Scientist: The target is a DUF4174 domain-containing protein from Sphingomonas sp. AX6.

Target sequence: MVASLLPAALVLAAPQASAPVDAMRWEERVLLVFAPKERNAALSKQRKIVGSDGDGFRDRQLRIVEVVGESVSGARDYAPRLRQRYRIANDEFAAVLVGKDGTVKLRANRPIDTTQLFTTIDAMPMRQREMAAN

Starting minibinder: DEEFFEALEQLAEDMIAESPENDNQPVPYMKRKLAEEGAEHGSPELGRLLAREAEEGKIETARDLLRRLRELRREERRA

Colleague: All structures and effects on binding here are computed estimates, presumably reasonable, but never measured.

Scientist: What does Ala17→His/Arg32→Glu do to the binder?

Colleague: The modelled interface deteriorates, and the binder can't be placed reliably. Ala17, in its first helix, rests against the target's Pro125, while Arg32, in its second, forms a salt bridge with the target's Glu27. Histidine may crowd the proline, and glutamate would turn attraction into repulsion. Either could be responsible.

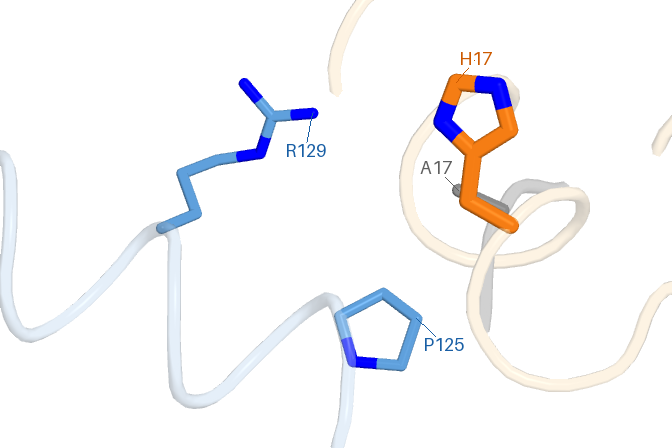
Ala17→His near the target's Pro125 and Arg129, with the old side chain gray, the new one orange and target residues blue. Each close-up shows one of several predicted models, with close polar atoms joined by dashes; the text goes by what most predictions agree on, which may be fewer bonds.

Scientist: How about Pro26→Ala/Ala79→Arg?

Colleague: That ranks higher and becomes the baseline. The binder's Pro26, in the second helix, grazes the target's Arg25, whereas alanine grazes the target's Trp26. Position 79, at the binder's tail, makes no lasting contact either way. The binder's Leu11 now reaches the target's Arg129 in place of Gln10. Removing proline's rigid ring may let the helix settle differently, but neither edit is tested alone.

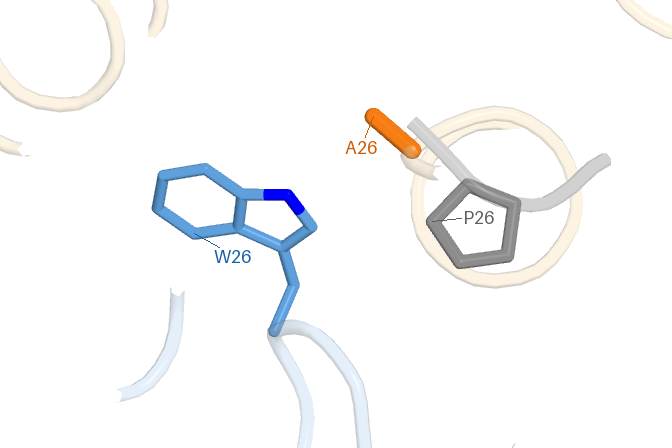
Pro26→Ala beside the target's Trp26, with the old binder laid onto the new pose.

Scientist: And Asp23→Gln on top of that?

Colleague: The modelled interface improves again, so this edit stays too. In the binder's loop between the first two helices, Asp23 hydrogen-bonds to the target's Trp26, while glutamine lies against it instead. The binder's Ala26 also settles against that tryptophan, and Asn24 gains a backbone hydrogen bond to it. A longer, neutral side chain seems to help the loop fit around the ring.

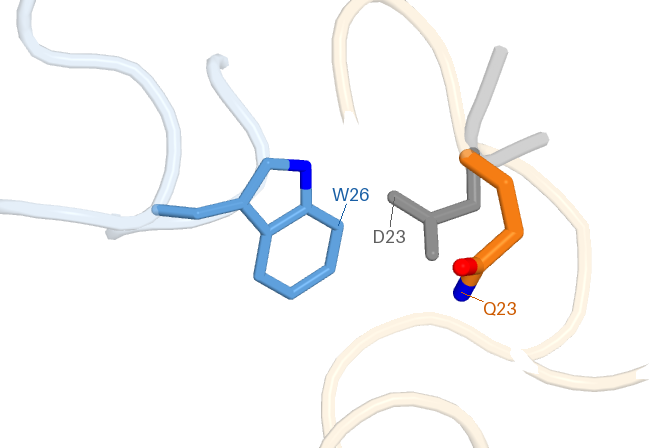
Asp23→Gln next to the target's Trp26.

Scientist: What happens with Asp14→Glu/Asn24→Ser?

Colleague: It is predicted to bind more weakly than the baseline. Asp14, in the binder's first helix, has a salt bridge with the target's Arg129. Glutamate still touches that arginine but loses the bridge, despite having the same charge. In the loop, Ser24 keeps the backbone bond to the target's Trp26 and adds a hydrogen bond to Arg25. The longer acid may fit poorly, though the serine could also contribute.

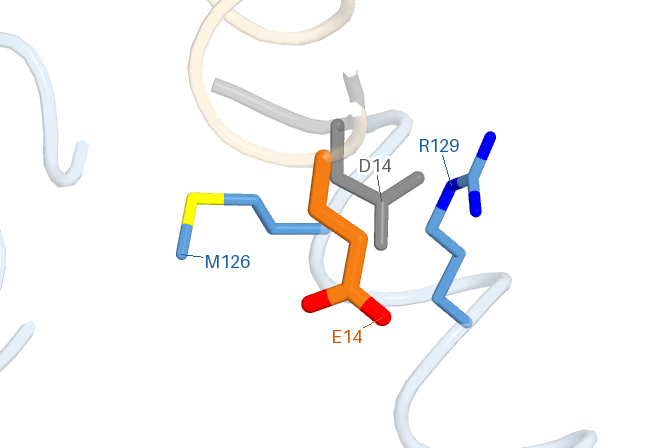
Asp14→Glu with the target's Met126 and Arg129.

Scientist: What about Ser19→Tyr/Ala26→Tyr?

Colleague: It ranks far lower, with no dependable binding arrangement. The binder's Ser19, at the start of the loop, hydrogen-bonds to the target's Asp101, and Ala26 sits against the target's Trp26. Both are small residues in close contact, so there may be too little room for one or both aromatic rings.

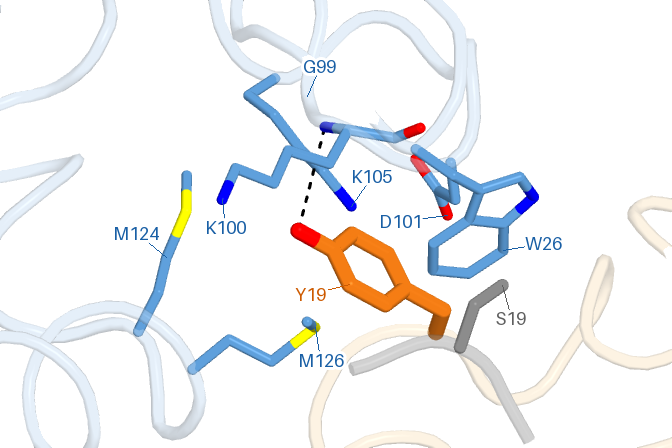
Ser19→Tyr among target residues including Trp26, Asp101 and Met126.

Scientist: How does Asp14→Gln/Tyr29→Phe fare?

Colleague: The modelled interface deteriorates sharply. Gln14 touches the target's Arg129 without a salt bridge. Tyr29, in the binder's second helix, contacts the target's Trp26, Glu27 and Met126, and phenylalanine, lacking the hydroxyl, no longer reaches the methionine. The binder's Gln23 and Asn24 also lose their contacts with Trp26. I can't divide the cost between the edits.

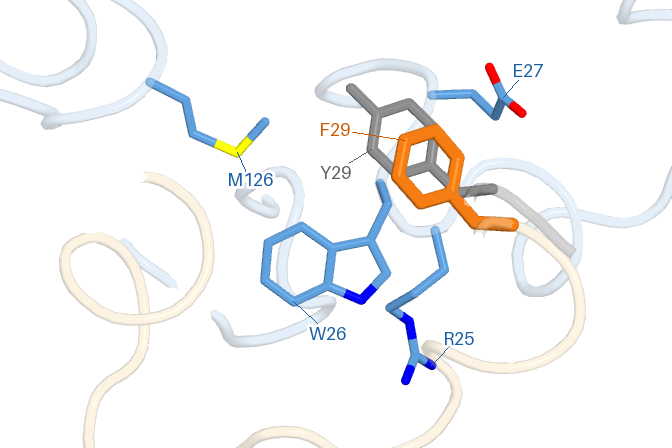
Tyr29→Phe with the target's Arg25, Trp26, Glu27 and Met126.

Scientist: And Ala12→Leu alone?

Colleague: Predicted binding is much weaker. Neither residue at this first-helix position has a lasting target contact, yet the binder shifts, and its Glu18, Gln23 and Asn24 lose contacts with the target's Trp26. Perhaps leucine's bulk disturbs how the binder's own helices fit together, which would change the surface it presents.

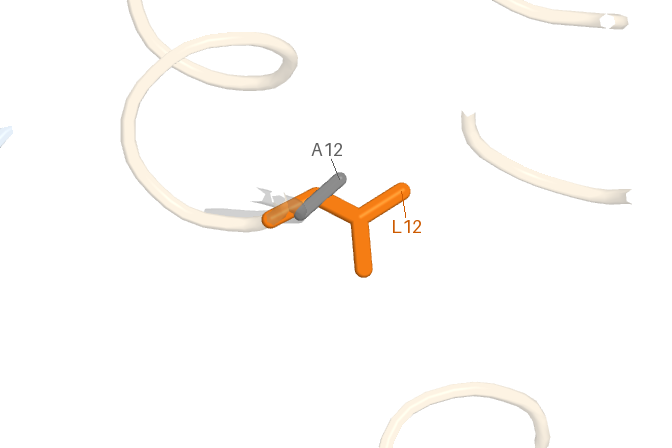
Ala12→Leu with the old binder laid onto the new pose and no target residue close enough to draw.

Scientist: What comes of Glu18→Asp/Ala26→Ser?

Colleague: That variant ranks far below the baseline, and its placement is uncertain. Glu18, late in the binder's first helix, lies against the target's Trp26 and Met126 and hydrogen-bonds to the methionine's backbone. Aspartate is one carbon shorter and may not reach. Serine also puts a polar group where the binder's Ala26 meets the tryptophan.

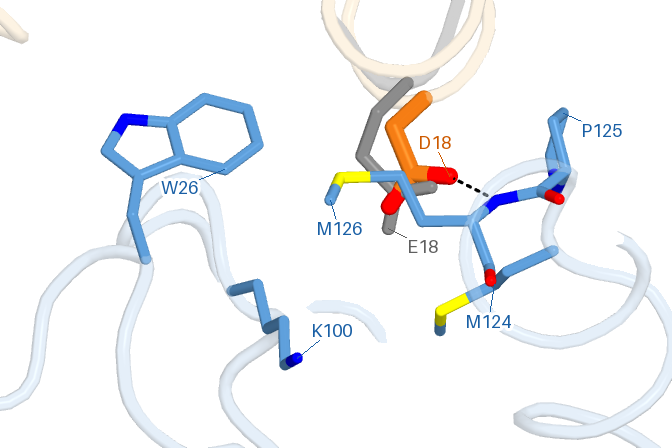
Glu18→Asp near the target's Trp26, Pro125 and Met126.

Scientist: And Glu18→Ile?

Colleague: The modelled interface deteriorates badly, leaving no trustworthy pose, and here a single edit is responsible. Isoleucine offers a greasy surface for the target's Trp26 and Met126, but its branched side chain cannot accept a hydrogen bond from the backbone. I infer that this position needs glutamate's polar tip as well as its reach.

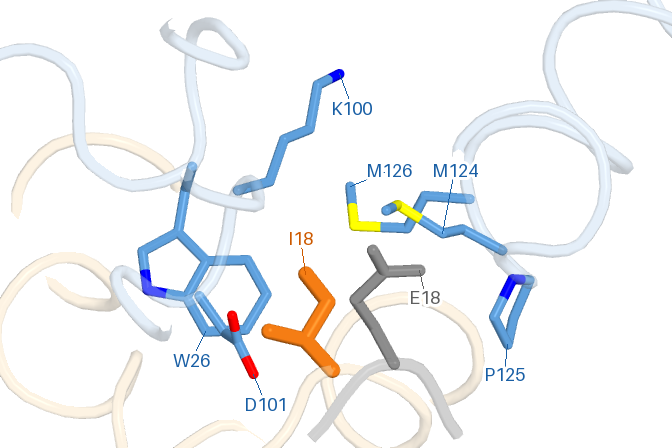
Glu18→Ile near the target's Trp26 and Met126, with the variant laid onto the earlier design's pose.

Scientist: What does Glu9→Ile/Asp14→Ala give?

Colleague: It is predicted to bind more tightly, and both edits enter the baseline. Position 9, in the binder's first helix, stays off the target. Ala14 gives up the salt bridge but nestles against the target's Met126 and Arg129. The binder's Leu11 now contacts both as well, and Ser19 reaches the target's Trp26. So the bridge is dispensable. A small side chain may let the helix sit more snugly than glutamate or glutamine would, although Ile9 could be helping indirectly.

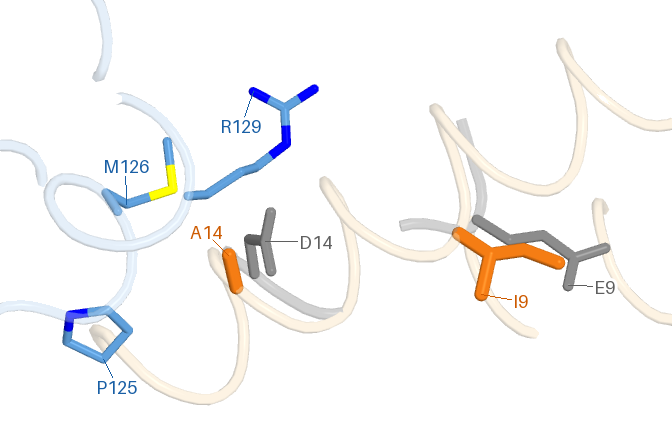
Asp14→Ala and Glu9→Ile, with the target's Pro125, Met126 and Arg129.

Scientist: How about Gln23→Met/Ala26→Val?

Colleague: It ranks much lower. Both of these binder positions lie against the target's Trp26 in the baseline, but Met23 drifts away and Val26 only skims it. The binder's Glu18 loses the tryptophan too. Extra hydrophobicity apparently doesn't guarantee a fit, and branched valine may sit awkwardly at the start of a helix.

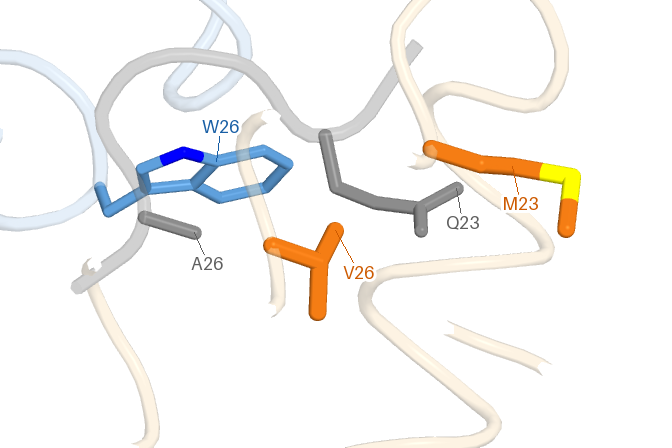
Ala26→Val and Gln23→Met around the target's Trp26.

Scientist: And Ser19→Trp/Gln25→Glu?

Colleague: Predicted binding weakens greatly. Trp19 still touches the target's Trp26 and Asp101 but loses serine's hydrogen bond to the aspartate. The binder's loop residue Gln25 rests against the target's Arg25, and glutamate makes that a salt bridge, adding a backbone bond to Trp26. However, the binder's Ala14 loses the target's Arg129, and Met15 loses Met126. The bulky ring may displace the first helix, outweighing those gains.

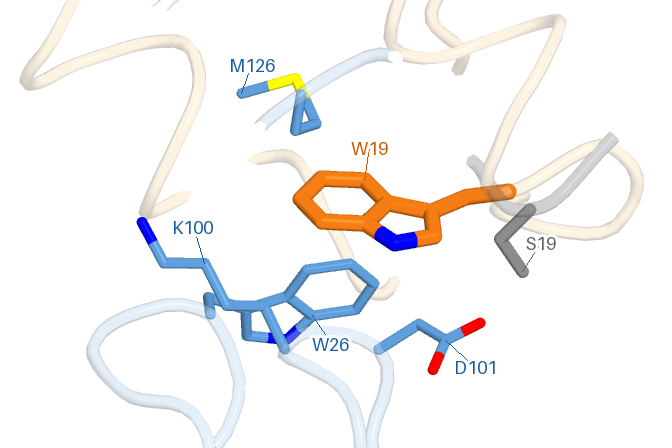
Ser19→Trp with the target's Trp26, Lys100, Asp101 and Met126.

Scientist: What about Gln25→Phe/Glu37→Tyr?

Colleague: The modelled interface deteriorates markedly. Phe25 gives up glutamine's contact with the target's Arg25 and only brushes Trp26. Position 37, in the binder's second helix, hardly reaches the target's Arg129 before or after. The binder's Asn24, Ala26 and Tyr29 each lose a contact, suggesting that the loop and neighbouring helix are unsettled with little in return.

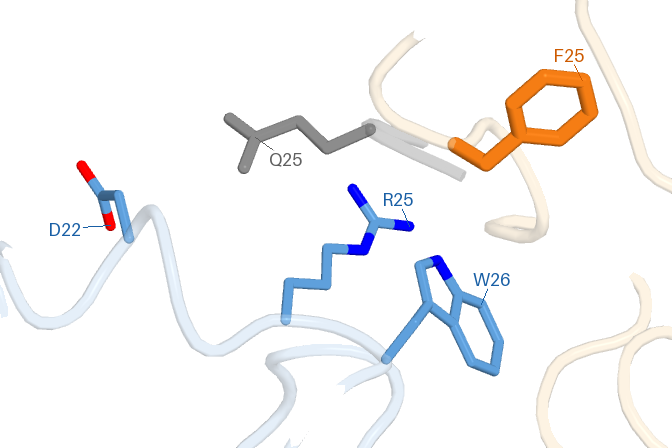
Gln25→Phe near the target's Asp22, Arg25 and Trp26.

Scientist: How does Glu18→Asp/Arg32→Glu turn out?

Colleague: It falls far lower in the ranking and has no convincing docked position. The shorter acid may miss the backbone of the target's Met126, while the binder's Glu32 would face the like-charged Glu27 of the target. Two polar anchors are at risk together.

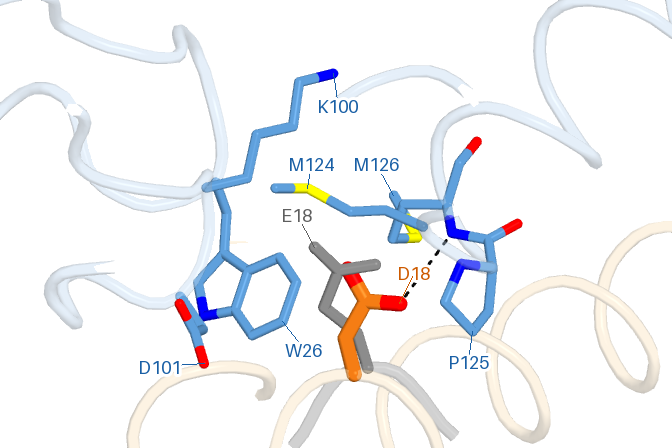
Glu18→Asp among the target's Trp26, Asp101 and Met126.

Scientist: And Leu11→Tyr by itself?

Colleague: That is predicted to bind much more weakly. Like leucine, tyrosine reaches from the binder's first helix to the target's Met126 and Arg129. But the binder's Glu18 leaves the target's Trp26 and comes near Asp101, another negative charge, while the loop loses contacts with Arg25 and Trp26. The larger ring probably keeps its local partners at the expense of the wider fit.

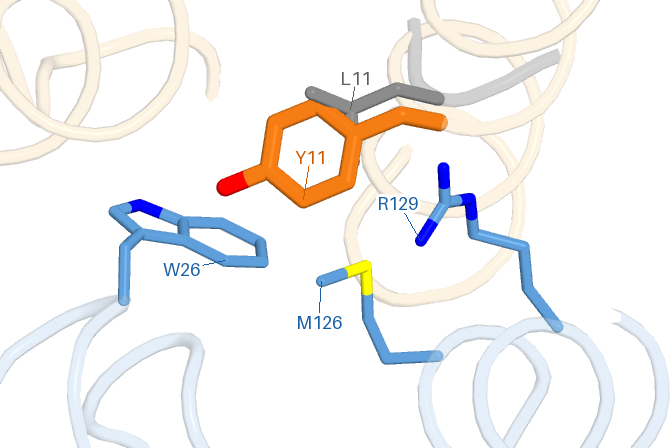
Leu11→Tyr with the target's Trp26, Met126 and Arg129.

Scientist: What does Met15→Glu do?

Colleague: The modelled interface deteriorates severely, and no clear pose emerges. Met15, in the binder's first helix, lies against both Trp26 and Met126 of the target. A flexible, nonpolar side chain suits that patch, whereas glutamate would probably have to bury a charge there without a partner.

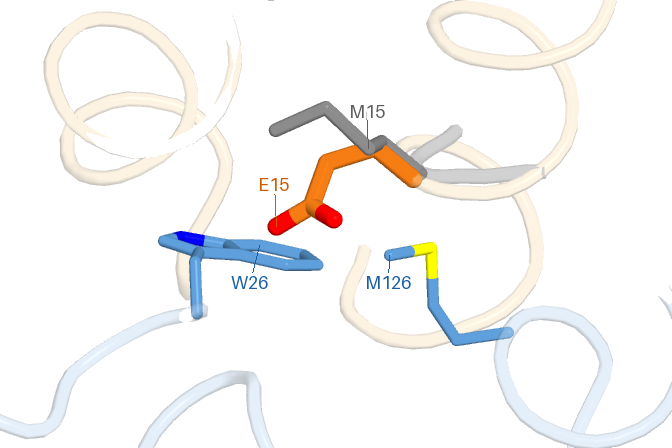
Met15→Glu by the target's Trp26 and Met126, with the variant laid onto the earlier design's pose.

Scientist: And Met15→Tyr/Glu18→Lys?

Colleague: It ranks far lower, again without a reliable placement. Both binder positions normally contact the target's Trp26 and Met126. Tyrosine may be too rigid and broad for methionine's space, and lysine's positive tip cannot accept the backbone hydrogen bond as glutamate does. Either might be enough.

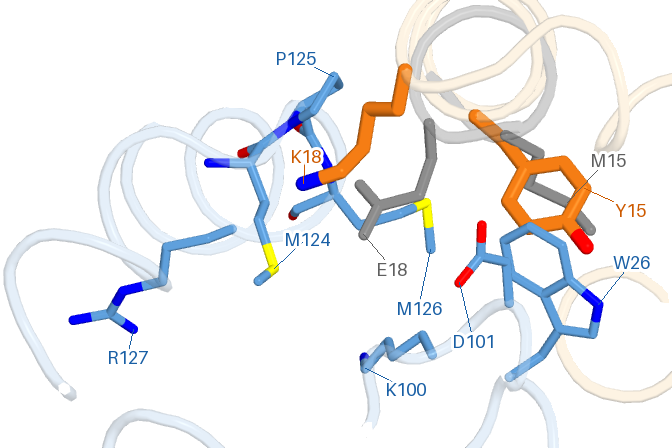
Glu18→Lys and Met15→Tyr near the target's Trp26 and Met126, with the variant laid onto the earlier design's pose.

Scientist: What about Glu18→Asp/Arg32→Gln?

Colleague: Much weaker binding is predicted, and the pose is again unresolved. Neutral glutamine avoids repelling the target's Glu27, though it cannot form the salt bridge. Every variant with Asp18 in the binder has lost a dependable pose, which casts suspicion on the shortened side chain, but each carries another edit too.

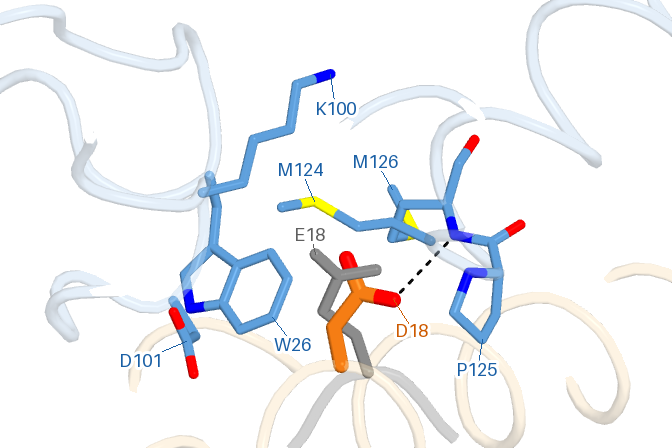
Glu18→Asp beside the target's Trp26, Met124 and Met126.

Scientist: And Ala26→Ser/Tyr29→Lys?

Colleague: The modelled interface deteriorates greatly. The binder's Ser26 trades contact with the target's Trp26 for a backbone hydrogen bond to Arg25. Lys29 still touches the target's Glu27, without a salt bridge, but loses Trp26 and Met126. The binder's Asn24 also loses its hydrogen bonds. Opposite charges nearby seem a poor exchange for covering that nonpolar patch.

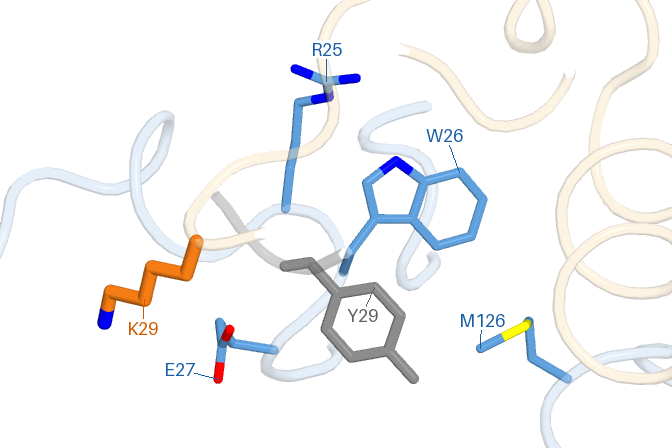
Tyr29→Lys with the target's Arg25, Trp26, Glu27 and Met126.

Scientist: Which design is best overall?

Colleague: The one carrying Glu9→Ile/Asp14→Ala/Asp23→Gln/Pro26→Ala/Ala79→Arg. It ranks far higher than the start, and its interface is predicted with confidence.

Final sequence: DEEFFEALIQLAEAMIAESPENQNQAVPYMKRKLAEEGAEHGSPELGRLLAREAEEGKIETARDLLRRLRELRREERRR

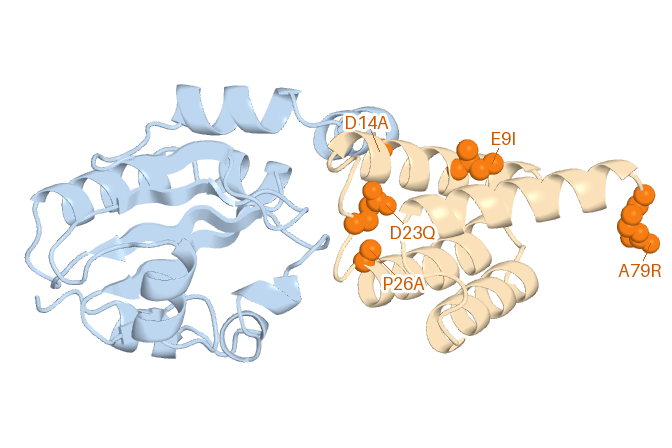
The whole final complex, with the target pale blue, the binder pale orange and side chains that differ from the start as orange spheres.

Scientist: So what does this target want from a binder?

Colleague: The predictions favor a close fit around the target's Trp26 and Met126. On the binder, that means flexible, nonpolar Met15, the ring of Tyr29, and Glu18 with its hydrogen bond to the target's backbone. Leu11 and small Ala14 cover the target's Met126 and Arg129, Ala17 meets Pro125, and Gln23 and Ala26 lie against Trp26.

Around that core, they favor polar partners: the binder's Ser19 for the target's Asp101, Asn24 and Gln25 for Arg25, and Arg32 for Glu27.

They disfavor a charge at binder position 15, replacing Glu18, and extra bulk at 11 or even at 12, which lies off the interface. Larger residues at 17, 19 and 26 also look risky, though that evidence comes from paired edits. Here, preserving the overall fit appears to matter more than adding a salt bridge.